Interviewer: The target is a BMC domain-containing protein, with this sequence: MKAIGMIETKGLVGAIEAVDSMVKSANVEVLGLQQSGGGLVAVFVQGDVGAVKAAIDAGAASVKKVSEIVSVHIIARPSEETMKVLPAWDKPAKGK

The starting design is a 63-residue minibinder: SNIIPFPNGDEDFLEFTKNAIPEYKEKIKAAKKAGDKKKLKEAERDYQILLKIAERTKARMAQ

The predicted pose of the binder on its target:
């Protein structure tokens, strides 16, 4: 069962840094980024629970150097309903 | 809410990163026009970090 990890940052640059750090530091897959109102950006990753914990730790440490962390969350065993509302993302539409 | 898909790694990551660059150029321009030295320094730092991330990702993709 794959876990879900989330880091929410104040601003896009922090989220981008978080993604790069997380995937370099642990065996996790990026599900996507979600922009909220107020300039907050959330990054979601998936993987084994140990890998997700390692990724979150590394990502948070990296982000603190360039931005502010608003929240972090780990869902060790997401329900089927959670998976439906979180990252069932396809590639972005081309806008056409 | 606005969800930004990231399905296949570096290509979409680079595209997303590159699409943010013009936004930060505009932040620098606006801070200069306003004479806001604190915002200017912050925007310039964010812009440089963004460029480094994009360059890093491009180099990784070229392997």

What does the site look like?

Designer: The target's helices offer nonpolar Leu12, Val13, Ile16, Val19, Val23 and Val66, alongside charged Glu17, Asp20, Lys24 and Lys65. The site also takes in a strand from Val30 to Ser36 and a loop from Pro87 to Lys91. All the structures and outcomes here are computed, with none measured by experiment.

Interviewer: The starting design is our template, the best design so far, on which each step builds. If we swap in R45N, in its second helix, does it hold onto the target any differently?

Designer: The template has no reliable pose, so I can't say what Arg45 or any other binder residue touches. The predicted hold is about the same, and the change isn't kept. Asn45 makes no consistent contact with the target.

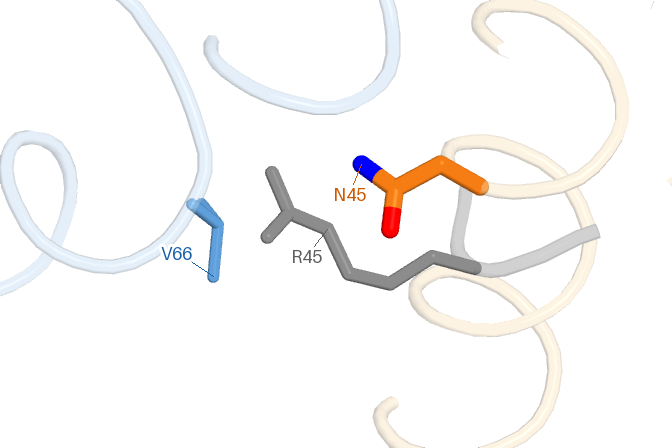
R45N is shown near target Val66, with the old side chain gray, the new one orange and the target blue. Dashes in these pictures mark polar contacts in a single prediction; some don't hold up in repeat predictions, and the text doesn't count them.

Interviewer: Would R56H, in the same helix, be a gain or a loss?

Designer: A predicted loss, so Arg56 stays. Neither version settles into a trustworthy pose, which leaves the cause open.

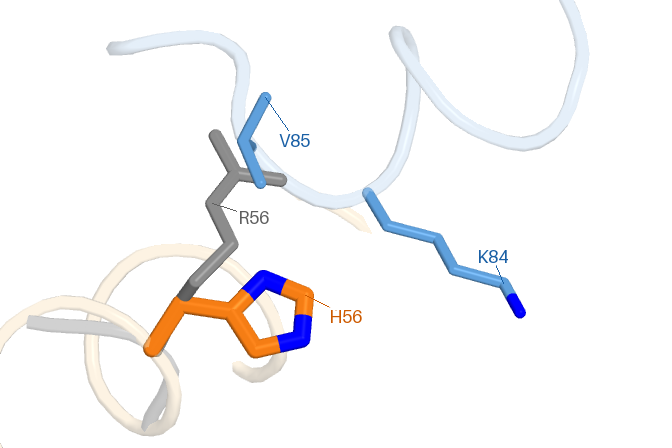
R56H is shown near target Lys84 and Val85, with the old binder laid onto the new pose.

Interviewer: Is binding preserved with L50V, also in that helix?

Designer: No, it's predicted to be reduced, and we keep Leu50. Valine generally suits a helix less well than leucine, but without a dependable pose that is only a guess at the reason.

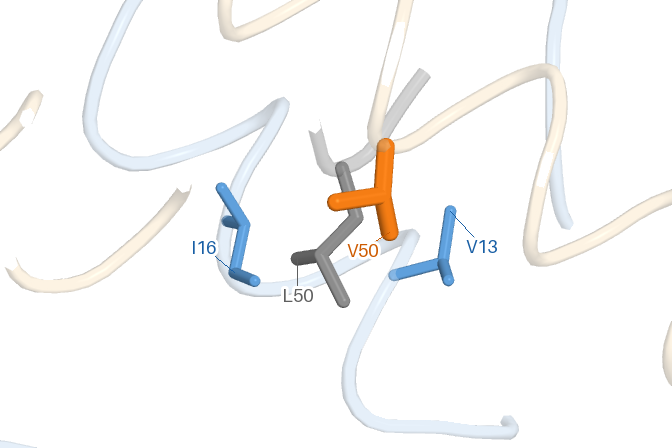
L50V is shown with target Val13 and Ile16.

Interviewer: Does A43L, a larger side chain earlier in that helix, improve binding?

Designer: No, it makes predicted binding worse, so Ala43 stays. The binder's placement is still uncertain, and no contacts explain the result.

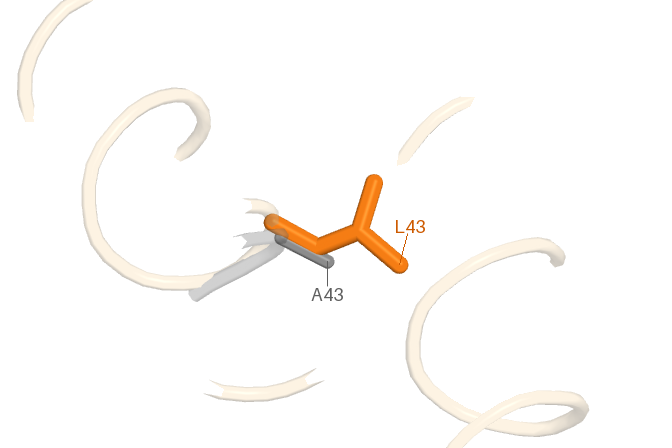
A43L is shown with the old binder laid onto the new pose and no target residue close enough to draw.

Interviewer: If we swap in I4Y in the binder's strand, F6E in the following loop and F16L in its first helix, does the hold change?

Designer: Yes, it's predicted to lose hold, and all three are dropped. Removing two aromatic rings could cost nonpolar packing, but the pose is unresolved and no single change can be blamed.

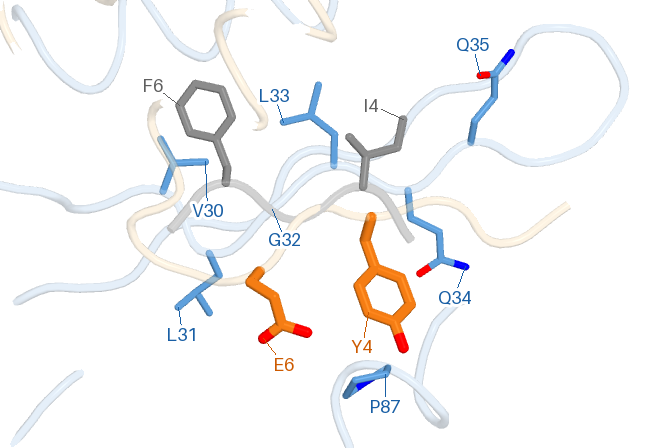
I4Y and F6E are shown with target Val30 through Gln35 and Pro87.

Interviewer: Would F13I, in the first helix, be a gain or a loss?

Designer: Neither one, as modelled, so Phe13 remains. With no clear pose for either version, this says little about what the position needs.

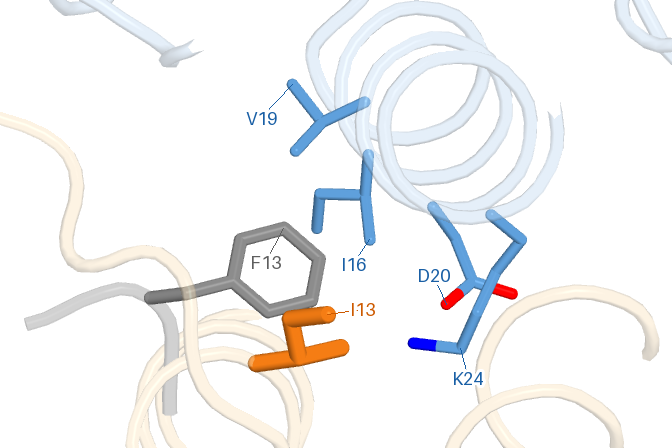
F13I is shown with target Ile16, Val19, Asp20 and Lys24.

Interviewer: Is binding preserved with I4V, which trims one carbon from a side chain in the binder's strand?

Designer: Preserved and greatly improved, in the prediction, and this becomes the template. There is now a credible pose, in which Val4 packs against target Leu33 and forms a backbone hydrogen bond with it. Isoleucine has the same backbone groups, so I infer that the smaller side chain lets the two strands lie together more easily. That fits the loss in the step containing the bulkier I4Y, though other changes came with it.

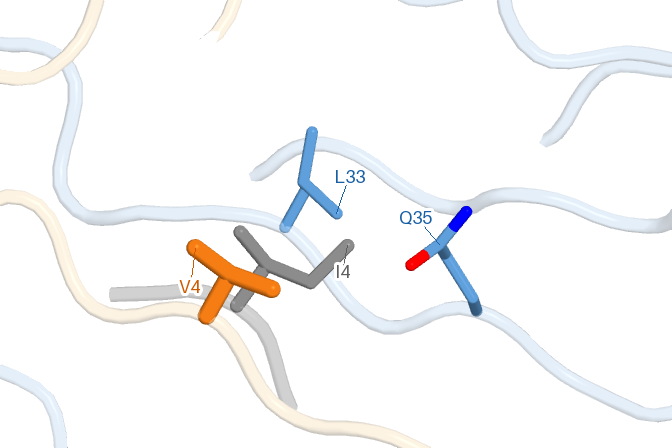
I4V is shown with target Leu33 and Gln35.

Interviewer: Do F13Y, T17F and R56H together improve binding?

Designer: In the template, binder Phe13 rests on target Ile16 and Val19, and Thr17 grazes Ile16. Binder Arg56 lies against target Asp20 in a salt bridge, near the like charge of target Lys24. The changes make predicted binding far worse, and none is kept. The pose becomes uncertain again. Plausibly the hydroxyl and extra ring fit the nonpolar patch poorly, while histidine, shorter and mostly uncharged, gives up the salt bridge. R56H was unfavorable alone earlier, but its share here is unknown.

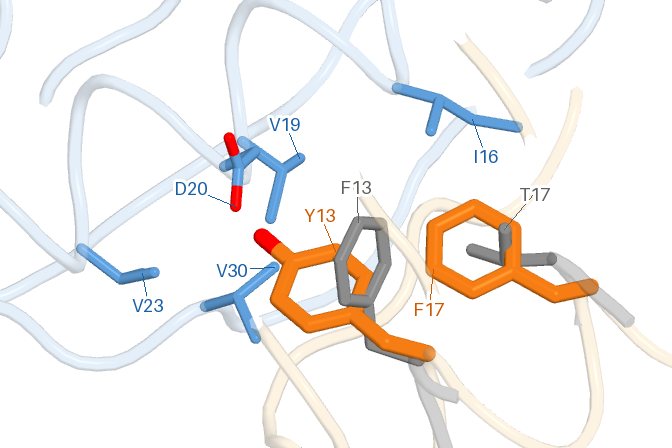
F13Y and T17F are shown near target Ile16, Val19, Asp20, Val23 and Val30, with the variant laid onto the earlier design's pose.

Interviewer: If we swap in I3V in the strand, with D46E and I53V in the second helix, does the binder hold on differently?

Designer: Beforehand, binder Ile3 touches target Gln34 and Pro87, Asp46 touches target Val13, and Ile53 touches target Ile16, Glu17 and Asp20. The variant is predicted to hold on better and becomes the template. Val3 now meets target Gln34 and Trp89, Glu46 still meets Val13, and Val53 keeps Ile16 and Asp20. Binder Lys52 gains a salt bridge to target Glu17, while Arg56 stops packing against Asp20. Trimming position 53 may free Glu17 to pair with the lysine, but the credit belongs to the changes as a group.

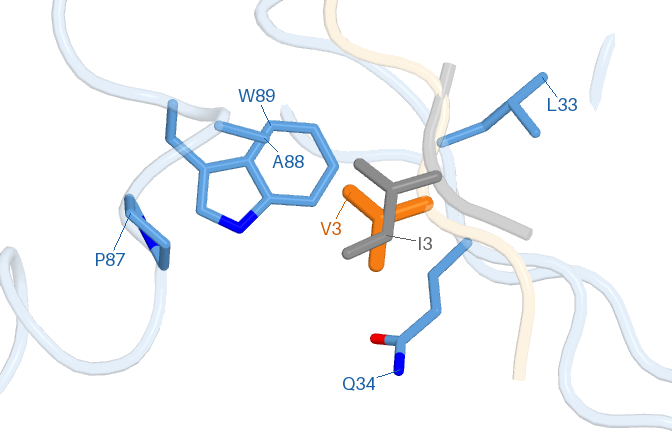
I3V is shown with target Leu33, Gln34, Pro87, Ala88 and Trp89.

Interviewer: Would V3T, R45L and K52R be a gain or a loss?

Designer: Val3 and Lys52 have the contacts I just described, and binder Arg45 leans on target Val66. The result is a large predicted loss, so the template stands. The pose shifts, Thr3 only brushes target Gln34 and Ala88, and neither Leu45 nor Arg52 keeps a stable contact. Binder Ser1 also loses its hydrogen bond to Gln34. The strand and second helix seem to loosen together, perhaps because threonine is more polar than valine and leucine lacks arginine's reach.

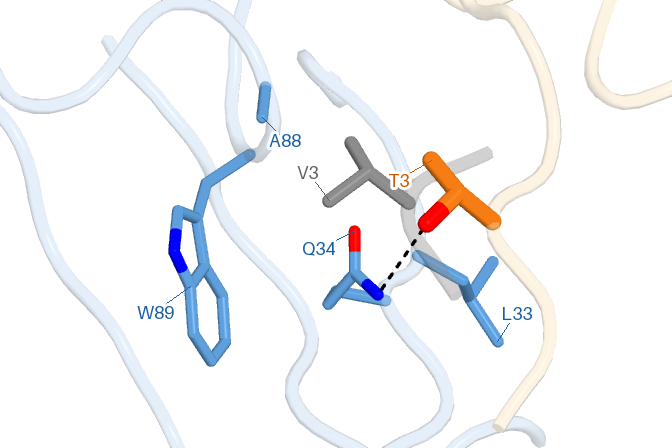
V3T is shown with target Leu33, Gln34, Ala88 and Trp89.

Interviewer: Is binding preserved with F6V plus two reversions, V3I and E46D?

Designer: Binder Phe6 lies across target Val30, Leu31, Gly32 and Leu33, with a backbone hydrogen bond to Leu31. Val3 touches target Gln34 and Trp89, and Glu46 touches target Val13. Predicted binding is sharply reduced, and the changes are discarded. No reliable pose remains. I suspect valine can't cover the target strand as the ring does, although the reversions may contribute.

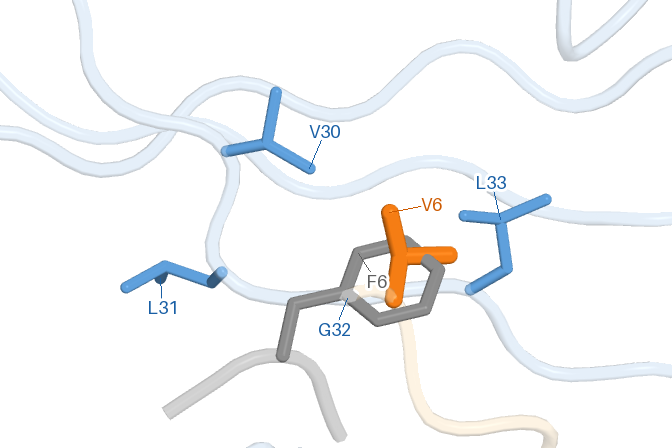
F6V is shown with target Val30, Leu31, Gly32 and Leu33.

Interviewer: Asp10, in the binder's first helix, only just reaches target Val30. Does D10E improve binding?

Designer: Yes, in the prediction, and it joins the template. Glu10 packs against target Val23, so its extra methylene probably supplies useful reach while keeping the charge. The gain comes even though binder Lys52 loses its salt bridge to target Glu17 and binder Arg60 stops touching Val23.

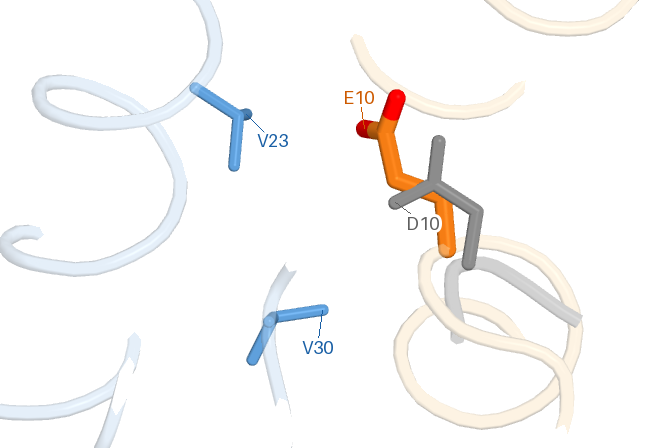
D10E is shown with target Val23 and Val30.

Interviewer: Pro5, in the binder's strand, sits against target Trp89. If we swap in P5F, is the hold any different?

Designer: Not really; it's computed to be much as before, and Pro5 stays. Phe5 rests on target Ala88 instead, apparently trading one loop contact for another of similar value.

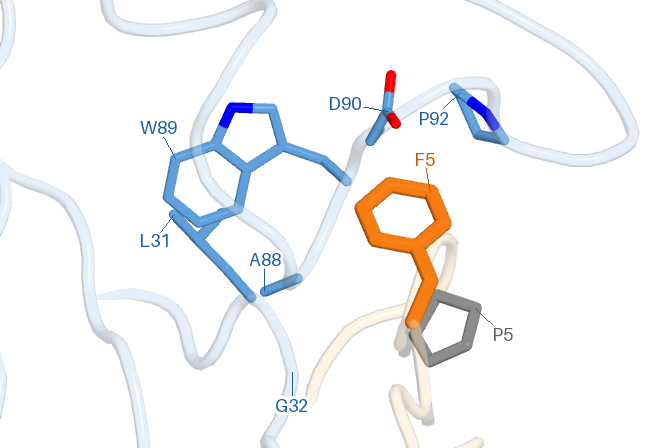
P5F is shown with target Leu31, Gly32, Ala88, Trp89, Asp90 and Pro92.

Interviewer: Would P5D, putting a charge in place of that same proline, be a gain or a loss?

Designer: Neither one is predicted, so the template is unchanged. Asp5 only skims target Leu31, Gly32 and Ala88. Since proline, phenylalanine and aspartate fare alike, this side chain probably contributes little.

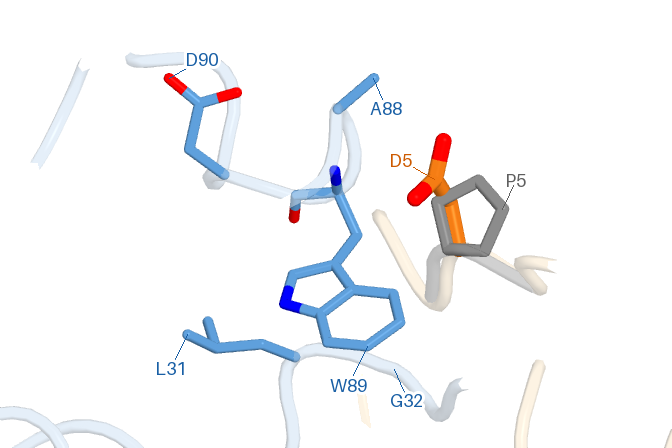
P5D is shown with target Leu31, Gly32, Ala88, Trp89 and Asp90.

Interviewer: Binder Glu10 lies against target Val23. Is binding preserved with E10Y?

Designer: No, it's predicted to fall steeply, and we keep Glu10. Tyr10 still touches Val23, so the contacts don't explain the loss. With glutamate ahead of aspartate and far ahead of tyrosine, the position may prefer a long, flexible acid to a bulky ring.

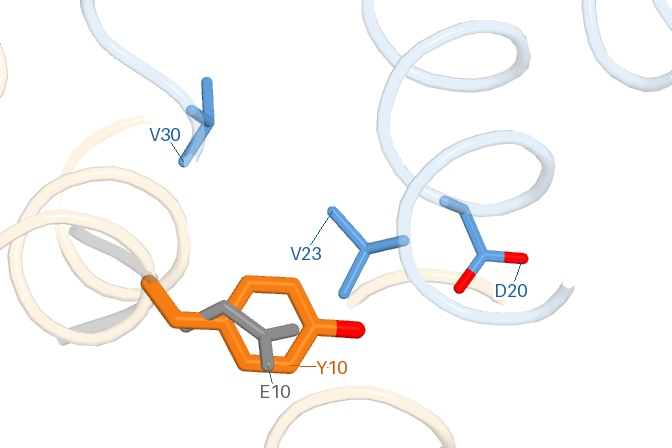
E10Y is shown with target Asp20, Val23 and Val30.

Interviewer: Pro7, in the binder's loop, makes glancing contact with target Lys91. Does P7G improve binding?

Designer: No, it's modelled as roughly neutral and isn't adopted. Gly7 makes similarly faint contact with target Ala93, which suggests a position at the fringe of the interface.

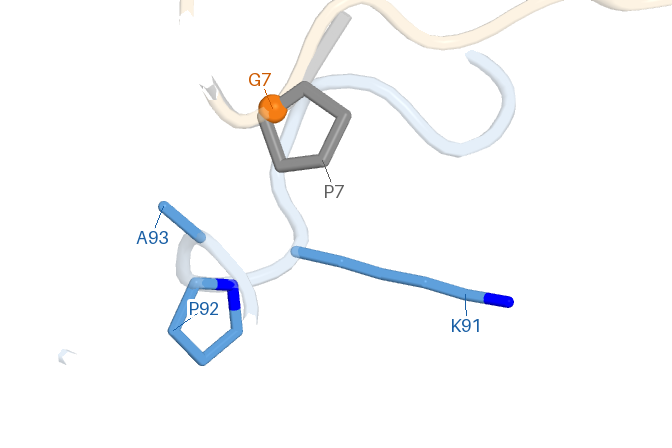
P7G is shown with target Lys91, Pro92 and Ala93.

Interviewer: Arg60, in the binder's second helix, forms a salt bridge with target Asp20. If we swap in R60V, does the hold change?

Designer: Yes, the binder is expected to lose hold, so Arg60 stays. Val60 has no lasting target contact, and binder Arg56 now presses against target Lys24. The missing salt bridge is the likely cause, since a short, uncharged side chain can't replace it.

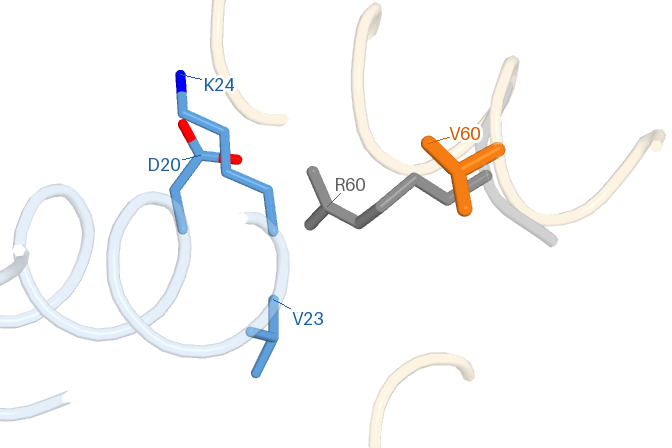
R60V is shown with target Asp20, Val23 and Lys24.

Interviewer: Which design comes out best overall?

Designer: The one carrying I3V, I4V, D10E, D46E and I53V. It is predicted to bind far better than the start, with a confidently modelled interface. Its sequence is: SNVVPFPNGEEDFLEFTKNAIPEYKEKIKAAKKAGDKKKLKEAEREYQILLKVAERTKARMAQ

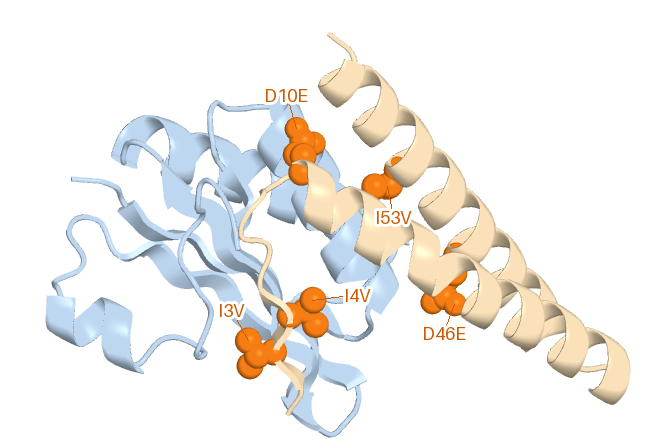
The final complex is shown with the target pale blue, the binder pale orange and the side chains that differ from the start as orange spheres.

Interviewer: So what does this target want from a binder?

Designer: The predictions favor a short strand paired with the target's own, with backbone hydrogen bonds from binder Asn2, Val4 and the adjoining Phe6 to target Gln35, Leu33 and Leu31. A compact valine at position 4 has the clearest support. Valine at 3 and an aromatic ring at 6 also look favorable, though that evidence comes from combined changes.

They also favor nonpolar cover for the target's helical patch around Val13 and Ile16, supplied by binder Phe13, Phe16, Tyr24, Ile49, Leu50 and Val53. Around that core go long, charged side chains on the binder. Glu10 reaches target Val23, Glu46 meets target Val13, and Arg56 and Arg60 pair with target Asp20. Arg45 rests on target Val66 and hydrogen-bonds to the backbone of target Lys65.

Binder positions 5 and 7 appear tolerant. The predictions argue against tyrosine at 10, against shortening the arginines that face Asp20 and, more tentatively, against extra bulk at 4 or losing the ring at 6.